# Recognizing a Strand, a Loop and a Helix: A Minibinder on a DUF1840 Domain

The target is a DUF1840 domain-containing protein from *Vibrio mytili*; the sequence shown may be one domain of it. The binder is a 66-residue minibinder. Every structure here is modelled, and every outcome rests on computed interface scores, not on measured affinities.

Target sequence: MLITFRCKAYANVMMFGDVALHMLQLMGVSQTVPSSISPTEAATALSNLKAAIEQEKARAQDEDKQDEDNDDEWAPTPVSLSSRAIPLIELLSAAVADDCDVMWDSN

Starting binder sequence: NPPPGVLSELNQRLLIAEIEQMKSPDEAMRAFDAIARNIPSPASRRRLRRRRRRTRRRLLARRAAQ

Modelled complex:
């Protein structure tokens, strides 16, 4: 299942459903699909998400793990929570800046 | 800023990376097809098709080696 976040001021942001629901929880908003939030709610959600991501970054920085198991240069590597959040943080930031609603739905 | 209604380059790369973590070739192919429906750019779709082909080949080869 894919969930798409939308606002008028930014590109769509797609996430797999389990990742998207986790992001909604970190944002402190309803985990219902489809749903939407106002620009004011988006500002709060952005603040909440940034705080959660900074916590994860602090943990990751304390864990210096240069894994030599990457024998294959293009072998897949795990995608971090902070990396997955970046497009959504950008979308929320754009929505706050342009004072527009954020909505999400399933495809 | 990428235009509204089009996935950003970063979002596309993250989705592809997540699909490449999948262990089932069938699941991975379905996921590639699902995100392809939301990527209208021809250049981006060509990149997606190339990654899809490589992923399928890799997962089938890994399955055969087991």
């Amino acid at each position: 299942m894919l969930i798409t976040f939308r606002c008028k001021a930014y590109a769509n942001v797609m996430m797999f459903g389990d990742v998207a629901l986790h992001m909604l929880q970190l944002m402190g908003v309803s985990q219902t699909v489809p749903s939407s939030i106002s620009p004011t709610e988006a500002a709060t959600a952005l603040s909440n998400l940034k705080a959660a991501i900074e916590q994860e970054k602090a943990r990751a920085q304390d864990e210096d793990k240069q894994d030599e198991d990457n024998d294959d240069e293009w072998a897949p590597t795990p995608v971090s929570l902070s990396s997955r959040a970046i497009p959504l943080i950008e979308l929320l930031s754009a929505a706050v800046a342009d004072d527009c609603d954020v909505m999400w739905d399933s495809n | 800023n990428p235009p509204p209604g089009v996935l950003s380059e970063l979002n596309q790369r993250l989705l592809i990376a997540e699909i490449e973590q999948m262990k089932s070739p069938d699941e991975a192919m379905r996921a590639f097809d699902a995100i392809a429906r939301n990527i209208p750019s021809p250049a981006s779709r060509r990149r997606l098709r190339r990654r899809r082909r490589r992923t399928r080949r890799r997962l089938l080869a890994r399955r055969a080696a087991q």

The site combines three surfaces of the target. A strand, V13 to F16, offers hydrophobic side chains, chiefly M14 and F16. Before it runs a loop, K8 to N12, with exposed backbone. Beside it lie a helix containing S83, R84, I86 and P87, and a loop containing T77, P78 and V79.

The starting binder meets these with its N-terminal loop and two helices. Its loop residues P2, P4, V6 and L7 follow the target's K8–N12 loop. On helix 1, L10, N11 and L14 face the target's helix, L15 and I19 cover the strand, and E18 forms a salt bridge with R84. From helix 2, A31, I35 and N38 reach F16, L2 and M14. This design is the first reference; each step edits the reference of the moment.

## 1. A17G/E18W

Both edits fall on helix 1. A17 makes only marginal contact with the target's V79, while its neighbor E18 packs against F16, V79 and R84 and pairs its charge with R84. Glycine removes a small side chain; tryptophan replaces an acid with a large aromatic.

The pair is disfavored by the calculation, and the reference stays. The model finds no reliable placement for the edited binder, so there are no new contacts to read. Losing the negative charge opposite R84 is a plausible cause, though A17G may contribute.

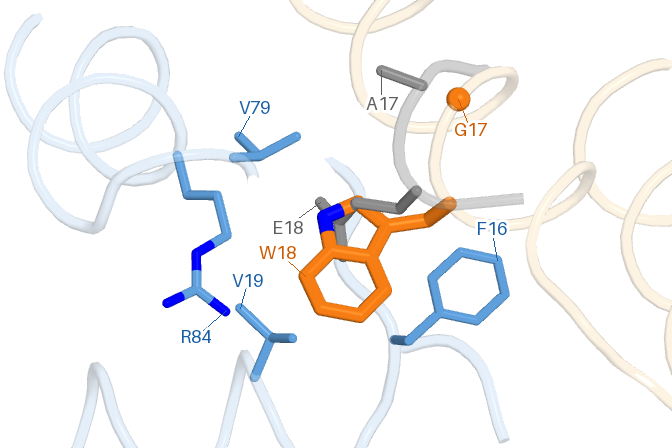
Close-up of A17G/E18W, with the old side chains gray, the new ones orange and target residues F16, V19, V79 and R84 blue. These views use one predicted model apiece and draw its polar contacts as dashes; the text follows the consensus of the predictions, so the two can differ.

## 2. E18W/A31L

Tryptophan is tried at position 18 again, now with an edit on helix 2, where A31 sits against the target's F16. Leucine there is a larger hydrophobic group in place of a small one.

Predicted affinity decreases sharply, and the reference is kept. Again no dependable pose emerges. Tryptophan cannot replace the salt bridge to R84, and extra bulk beside F16 may not fit, but the two effects cannot be separated.

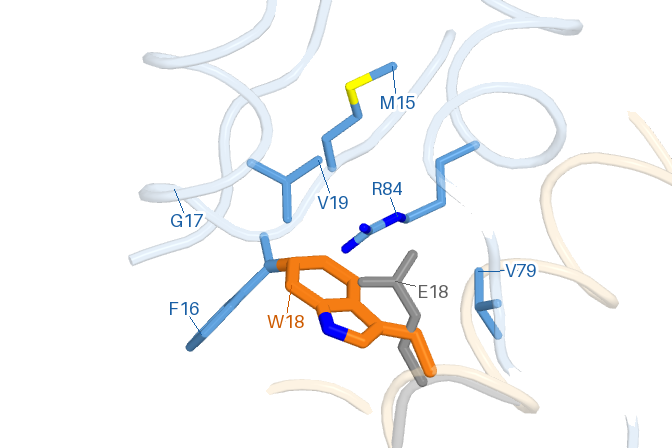
Close-up of E18W, with target residues M15, F16, G17, V19, V79 and R84.

## 3. L15Y/E18L

L15 lies on the face of helix 1 that covers the strand, touching M14 and F16 of the target. It becomes tyrosine, while E18 becomes leucine, which is hydrophobic and uncharged.

This version scores far below the reference, which remains in place. The modelled complex is too uncertain to yield contacts. One edit puts a polar hydroxyl on a larger ring among hydrophobic neighbors, and the other gives up the charge facing R84; either could account for the loss.

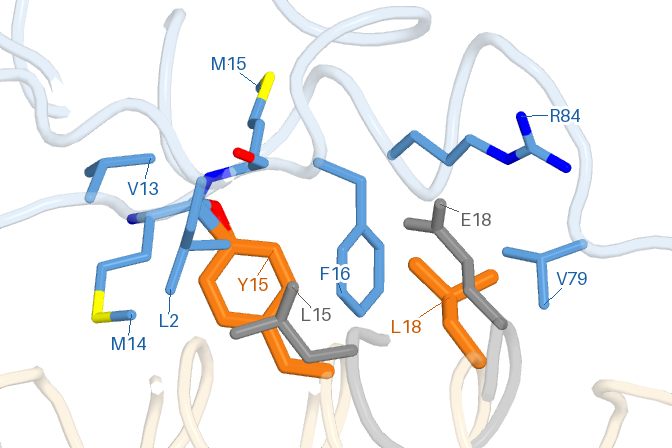
Close-up of L15Y/E18L, with target residues including M14, M15, F16, V79 and R84.

## 4. V6K/E18D

V6, in the N-terminal loop, forms a backbone-to-backbone hydrogen bond with the target's N12. Lysine alters its side chain. At position 18, aspartate keeps the acid but shortens it.

Predicted affinity is essentially unchanged, and the reference is not replaced. K6 retains the backbone bond to N12, and D18 retains both the salt bridge with R84 and contact with F16, though it no longer reaches V79. The likely reason is that both main polar interactions survive.

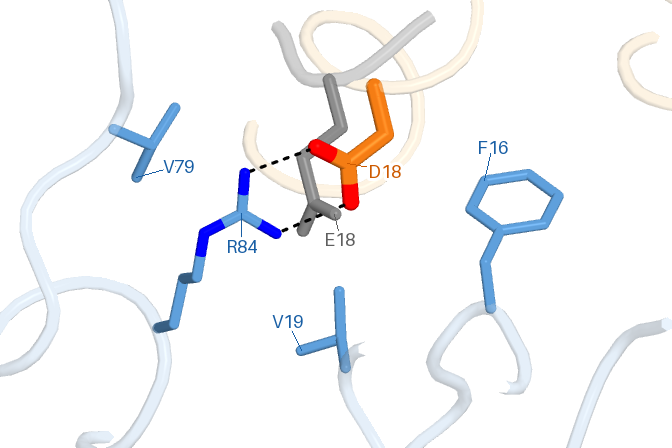
Close-up of E18D, with target residues F16, V19, V79 and R84.

## 5. P4L/L7F

Two loop residues change together. P4 rests against K8 of the target; L7 touches N12, V13 and M14. Leucine and phenylalanine both add hydrophobic size.

The edited binder scores level with the reference, which carries on. L4 has only a slight contact with N12, and F7 keeps M14 alone. Elsewhere, P2 loses A11 and E18 loses its salt bridge with R84, while L15 gains M15. These contacts do not show clearly why the balance comes out even.

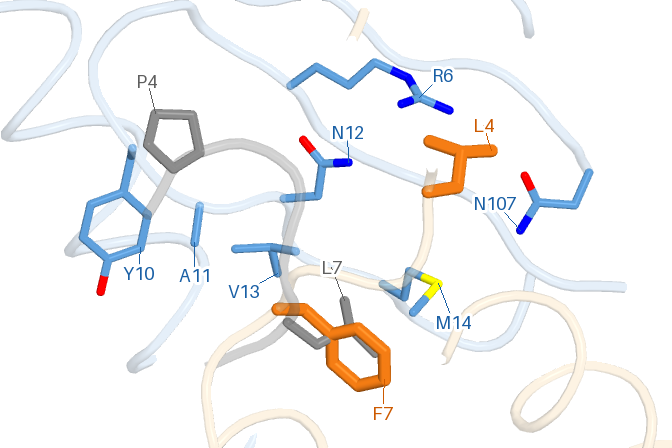
Close-up of P4L/L7F, with target residues including Y10, A11, N12, V13 and M14.

## 6. E18R/R58H

Here E18, the partner of R84, has its charge reversed to arginine. R58, on helix 3, has no steady contact with the target and becomes histidine.

The calculation neither favors nor disfavors the pair, so the reference holds. R18 still packs on F16 and now forms a salt bridge with the target's own D18, while H58 remains without a steady contact. An acid close by probably gives the new positive charge a partner in place of R84.

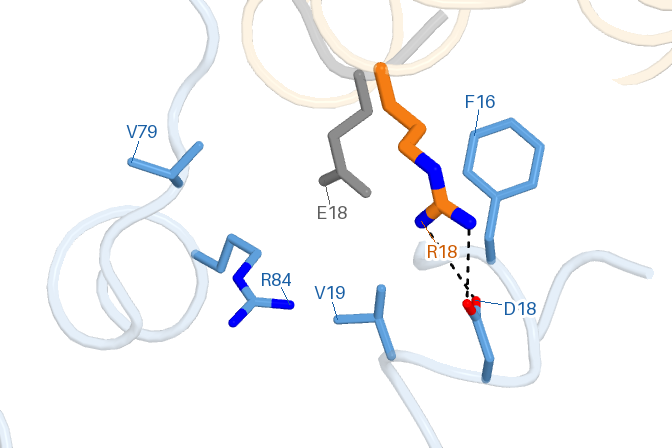
Close-up of E18R, with target residues F16, D18, V19, V79 and R84.

## 7. L15Y/Q21M

Tyrosine returns at L15, the residue against M14 and F16, this time with E18 intact. Further along helix 1, Q21 lightly touches the target's P76, T77 and P78; methionine makes it hydrophobic.

Predicted affinity decreases, and the reference stands. The model offers no trustworthy pose. Tyrosine's size and hydroxyl may suit this hydrophobic patch poorly, as step 3 also allowed, but Q21M shares the result.

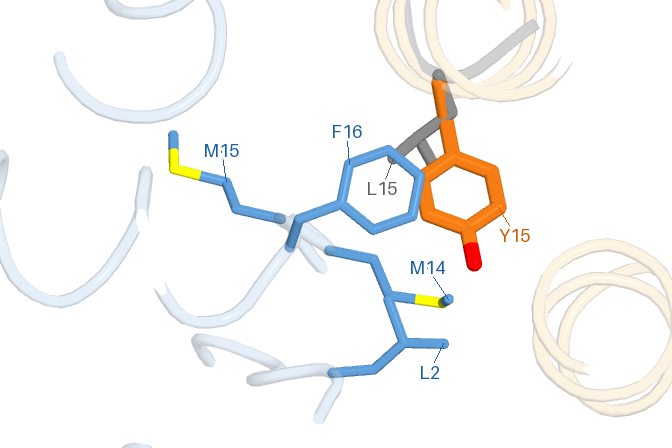
Close-up of L15Y, with target residues L2, M14, M15 and F16.

## 8. L7F/L15K

L7F appears again, at the loop position facing N12, V13 and M14. Its companion places lysine at L15, putting a positive charge where leucine met M14 and F16.

The double edit scores below the reference and is not carried forward. No firm placement is predicted. Since L7F was tolerated alongside P4L, suspicion leans toward a charge buried among hydrophobic side chains, but this is not isolated.

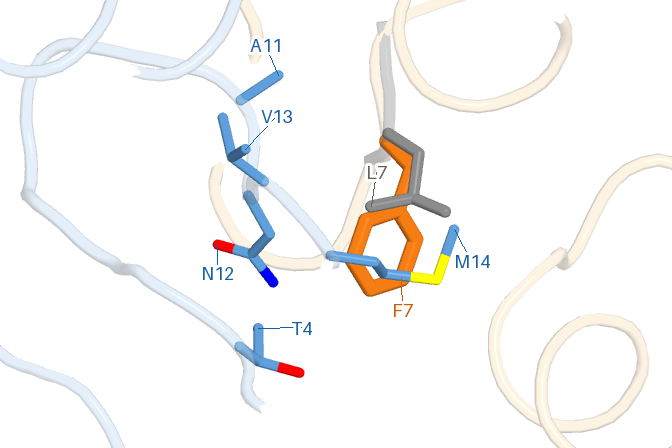
Close-up of L7F, with target residues T4, A11, N12, V13 and M14.

## 9. P3V/L15A

P3, in the loop, grazes the target's Y10 and A11; valine takes its place. L15 is cut back to alanine, which stays nonpolar but loses most of its reach toward M14 and F16.

Once more the calculation disfavors the change, and the reference is retained. The pose is again unresolved. Alanine may simply be too small to cover this part of the strand, with P3V as a possible contributor.

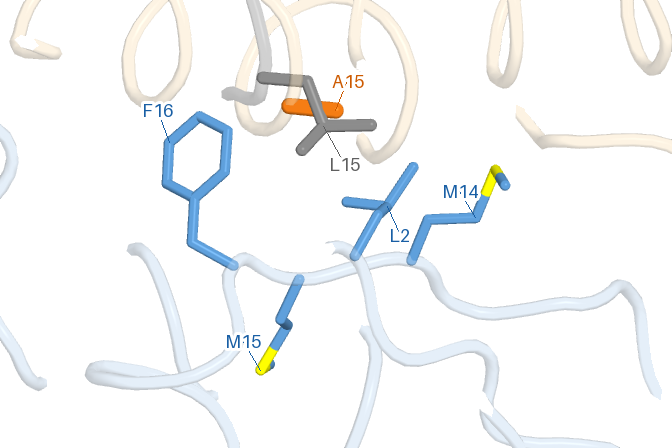
Close-up of L15A, with target residues L2, M14, M15 and F16.

## 10. L14R/E18H

L14, on helix 1, packs against S83 and P87 of the target's helix. Arginine makes it long and positive. E18 becomes histidine, which is mostly neutral near physiological pH.

Predicted affinity decreases, leaving the reference as it was. No contacts can be assigned with confidence. A positive charge at position 14 would sit near the target's R84 just as the acid that paired with it disappears, so repulsion is a reasonable inference.

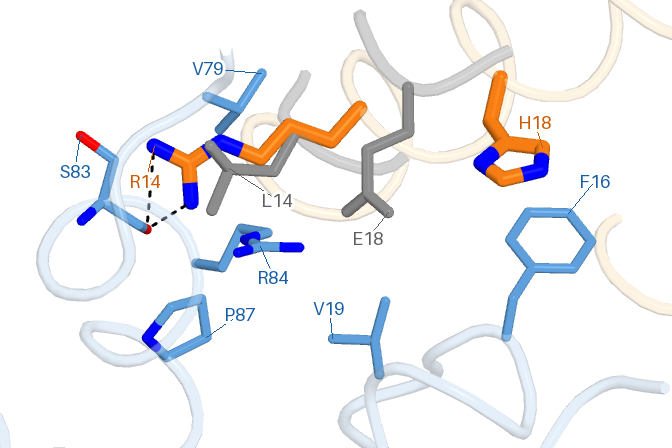
Close-up of L14R/E18H, with target residues F16, V19, V79, S83, R84 and P87.

## 11. P4A/N38L

P4 packs against the target's K8 from the binder's loop. N38, on helix 2, packs against M14. Alanine replaces the proline, and leucine the polar asparagine.

The calculation favors this pair, and it becomes the new reference. A4 still touches K8 and adds a backbone-to-backbone hydrogen bond with Y10. Nearby, N1 bonds to the backbone of A9, P2 pairs backbone to backbone with A11, and the backbone of G5 bonds to N12. L38 keeps M14, while L7 loses V13. A less constrained backbone than proline's may help the loop pair with the target, and leucine is a better chemical match for methionine; the shares are unknown.

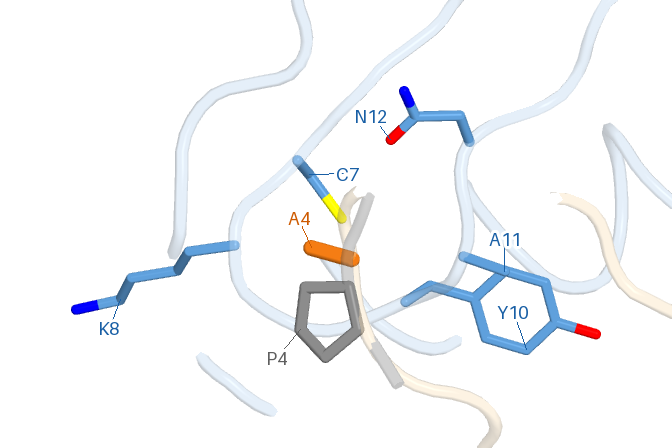
Close-up of P4A, with target residues C7, K8, Y10, A11 and N12.

## 12. N11M/Q21F

N11, on helix 1, packs on V13 and P87, and its side chain hydrogen-bonds to the backbone of M14. Methionine is similar in length but lacks the amide. Q21, with no steady contact in this reference, becomes phenylalanine.

The result scores far below the reference, which is unchanged. The pose is not reliable enough to interpret. Loss of the amide's hydrogen bond is a sensible suspect, though the exposed aromatic at 21 may also matter.

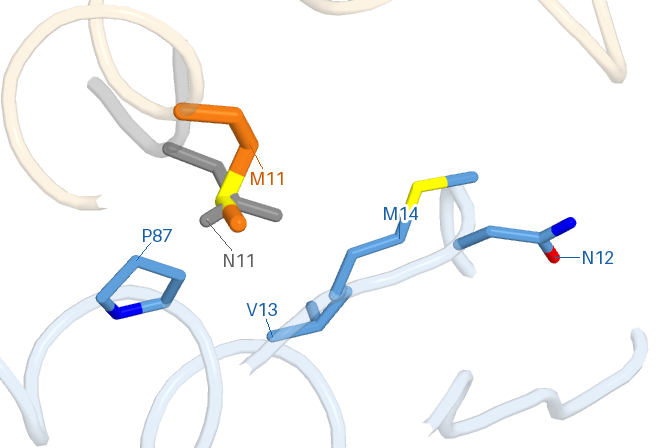
Close-up of N11M, with target residues N12, V13, M14 and P87.

## 13. P2V/L10Y

P2 packs on Y10 and A11 and pairs backbone to backbone with A11. L10, at the start of helix 1, packs on I86 and P87. They become valine and tyrosine.

Predicted affinity falls by a large margin, so the reference continues. Y10 of the binder keeps I86 and P87 and adds a hydrogen bond to the backbone of S83. V2, however, keeps only A11 and loses the backbone bond; N1 loses its bond to A9, and A4 its bond to the target's Y10. The lost loop bonds probably outweigh the one gained.

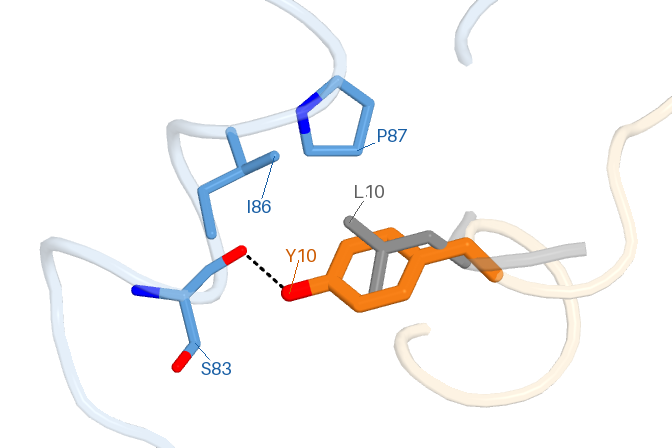
Close-up of L10Y, with target residues S83, I86 and P87.

## 14. L14I/S24Q

L14, packed on S83 and P87, changes to isoleucine: the same atoms, branched differently. S24, in a loop without steady contact with the target, becomes glutamine.

This combination scores above the reference and replaces it. I14 keeps P87 and exchanges S83 for R84; Q24 still has no steady contact. The altered shape at position 14 is the likelier source of the gain, but so small a change in contacts does not fully explain it.

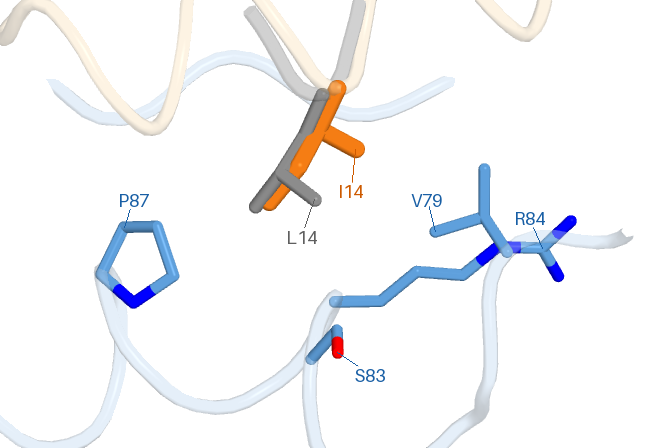
Close-up of L14I, with target residues V79, S83, R84 and P87.

## 15. V6N/S8F

V6 holds the backbone bond to the target's N12, and S8 lies at the edge of A11 and N12. Asparagine brings polarity to the first position, phenylalanine a large ring to the second.

The pair is strongly disfavored by the calculation, and the reference is kept. The binder shifts on the target. N6 has no steady contact, F8 only brushes M14, and L7 moves onto Y10 and E90. The loop bonds from N1 to A9 and from P2 to A11 are lost. The bulk of F8 may displace the loop, though V6N could also be responsible.

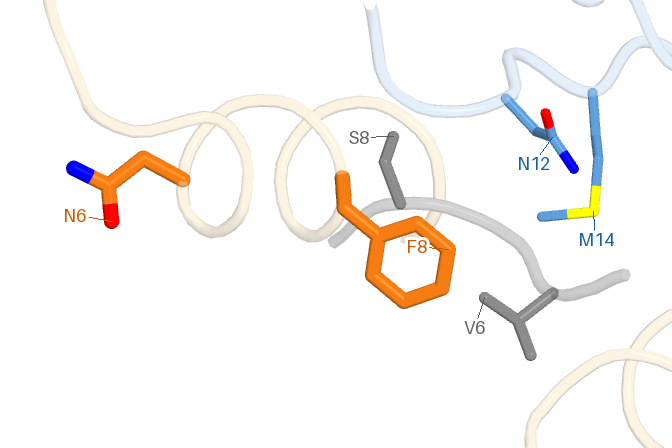
Close-up of V6N/S8F, with the old binder laid onto the new pose and target residues N12 and M14.

## 16. V6L/Q21L

V6 is edited again, now to leucine, a slightly larger hydrophobic residue. Q21, whose side chain in this reference hydrogen-bonds to the backbone of T77, also becomes leucine.

Predicted affinity drops far below the reference, which stays. L6 makes only faint contact with A11 and N12, without the backbone bond, and L21 packs on P76 instead of bonding to T77. The bonds made by N1, P2 and A4 vanish too. Lost hydrogen bonding on both sides is the probable reason.

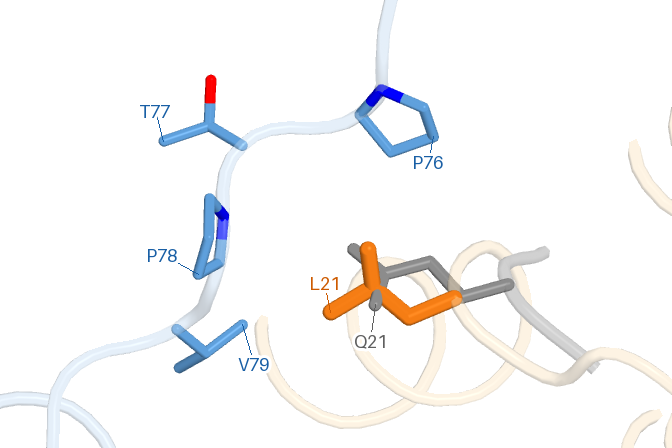
Close-up of Q21L, with target residues P76, T77, P78 and V79.

## 17. A4P/L38N

Both positions return to their starting residues, but within the current reference. A4 pairs backbone to backbone with the target's Y10; L38 packs on M14.

The reversal scores far below the reference, which is therefore retained. P4 only skims K8 and Y10 and lacks the backbone bond. N38 still meets M14, but I35 no longer does. This mirrors step 11: proline probably hinders the loop pairing, and asparagine suits M14 less well, yet the pair still moves as one.

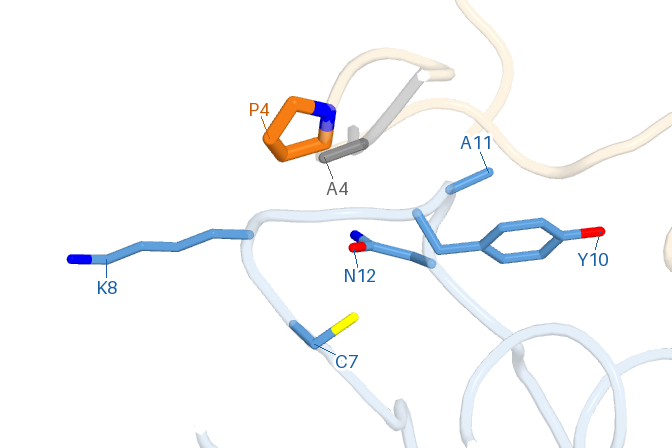
Close-up of A4P, with target residues C7, K8, Y10, A11 and N12.

## The final design

The best design is the reference set at step 14, carrying P4A, L14I, S24Q and N38L. It scores far above the starting binder.

Final binder sequence: NPPAGVLSELNQRILIAEIEQMKQPDEAMRAFDAIARLIPSPASRRRLRRRRRRTRRRLLARRAAQ

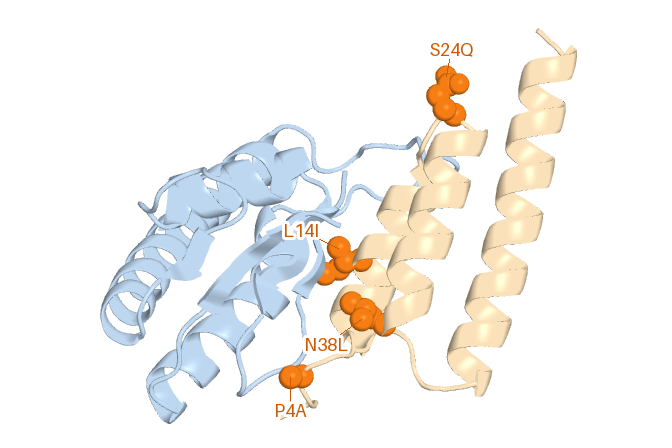
The whole final complex, with the target pale blue, the binder pale orange and the side chains that differ from the start shown as orange spheres.

## What this target wants from a binder

The predictions favor an N-terminal loop that pairs with the target's A9–N12 backbone. Position 4 does better as alanine than as proline, at least when 38 is leucine rather than asparagine. Position 6 tolerates lysine when its backbone bond survives, while the asparagine and leucine versions lose that bond and score far lower, each with a second edit.

Against M14 and F16, the predictions favor leucine at 15: tyrosine, lysine and alanine all accompany losses, though never alone. Leucine at 38 also suits M14. At 14, facing R84 and P87, isoleucine looks best and arginine is a poor prospect. Asparagine at 11 and glutamine at 21 are worth keeping for their hydrogen bonds to the target's backbone, although their replacements were tested only in pairs.

Position 18 calls for charge. Glutamate and aspartate can pair with R84, and arginine finds D18 instead; tryptophan, leucine and histidine appear only in designs that score lower. The broad cautions are to avoid bulky or charged groups against the hydrophobic strand, and to avoid gaining a contact on the helix at the expense of the loop's backbone bonds.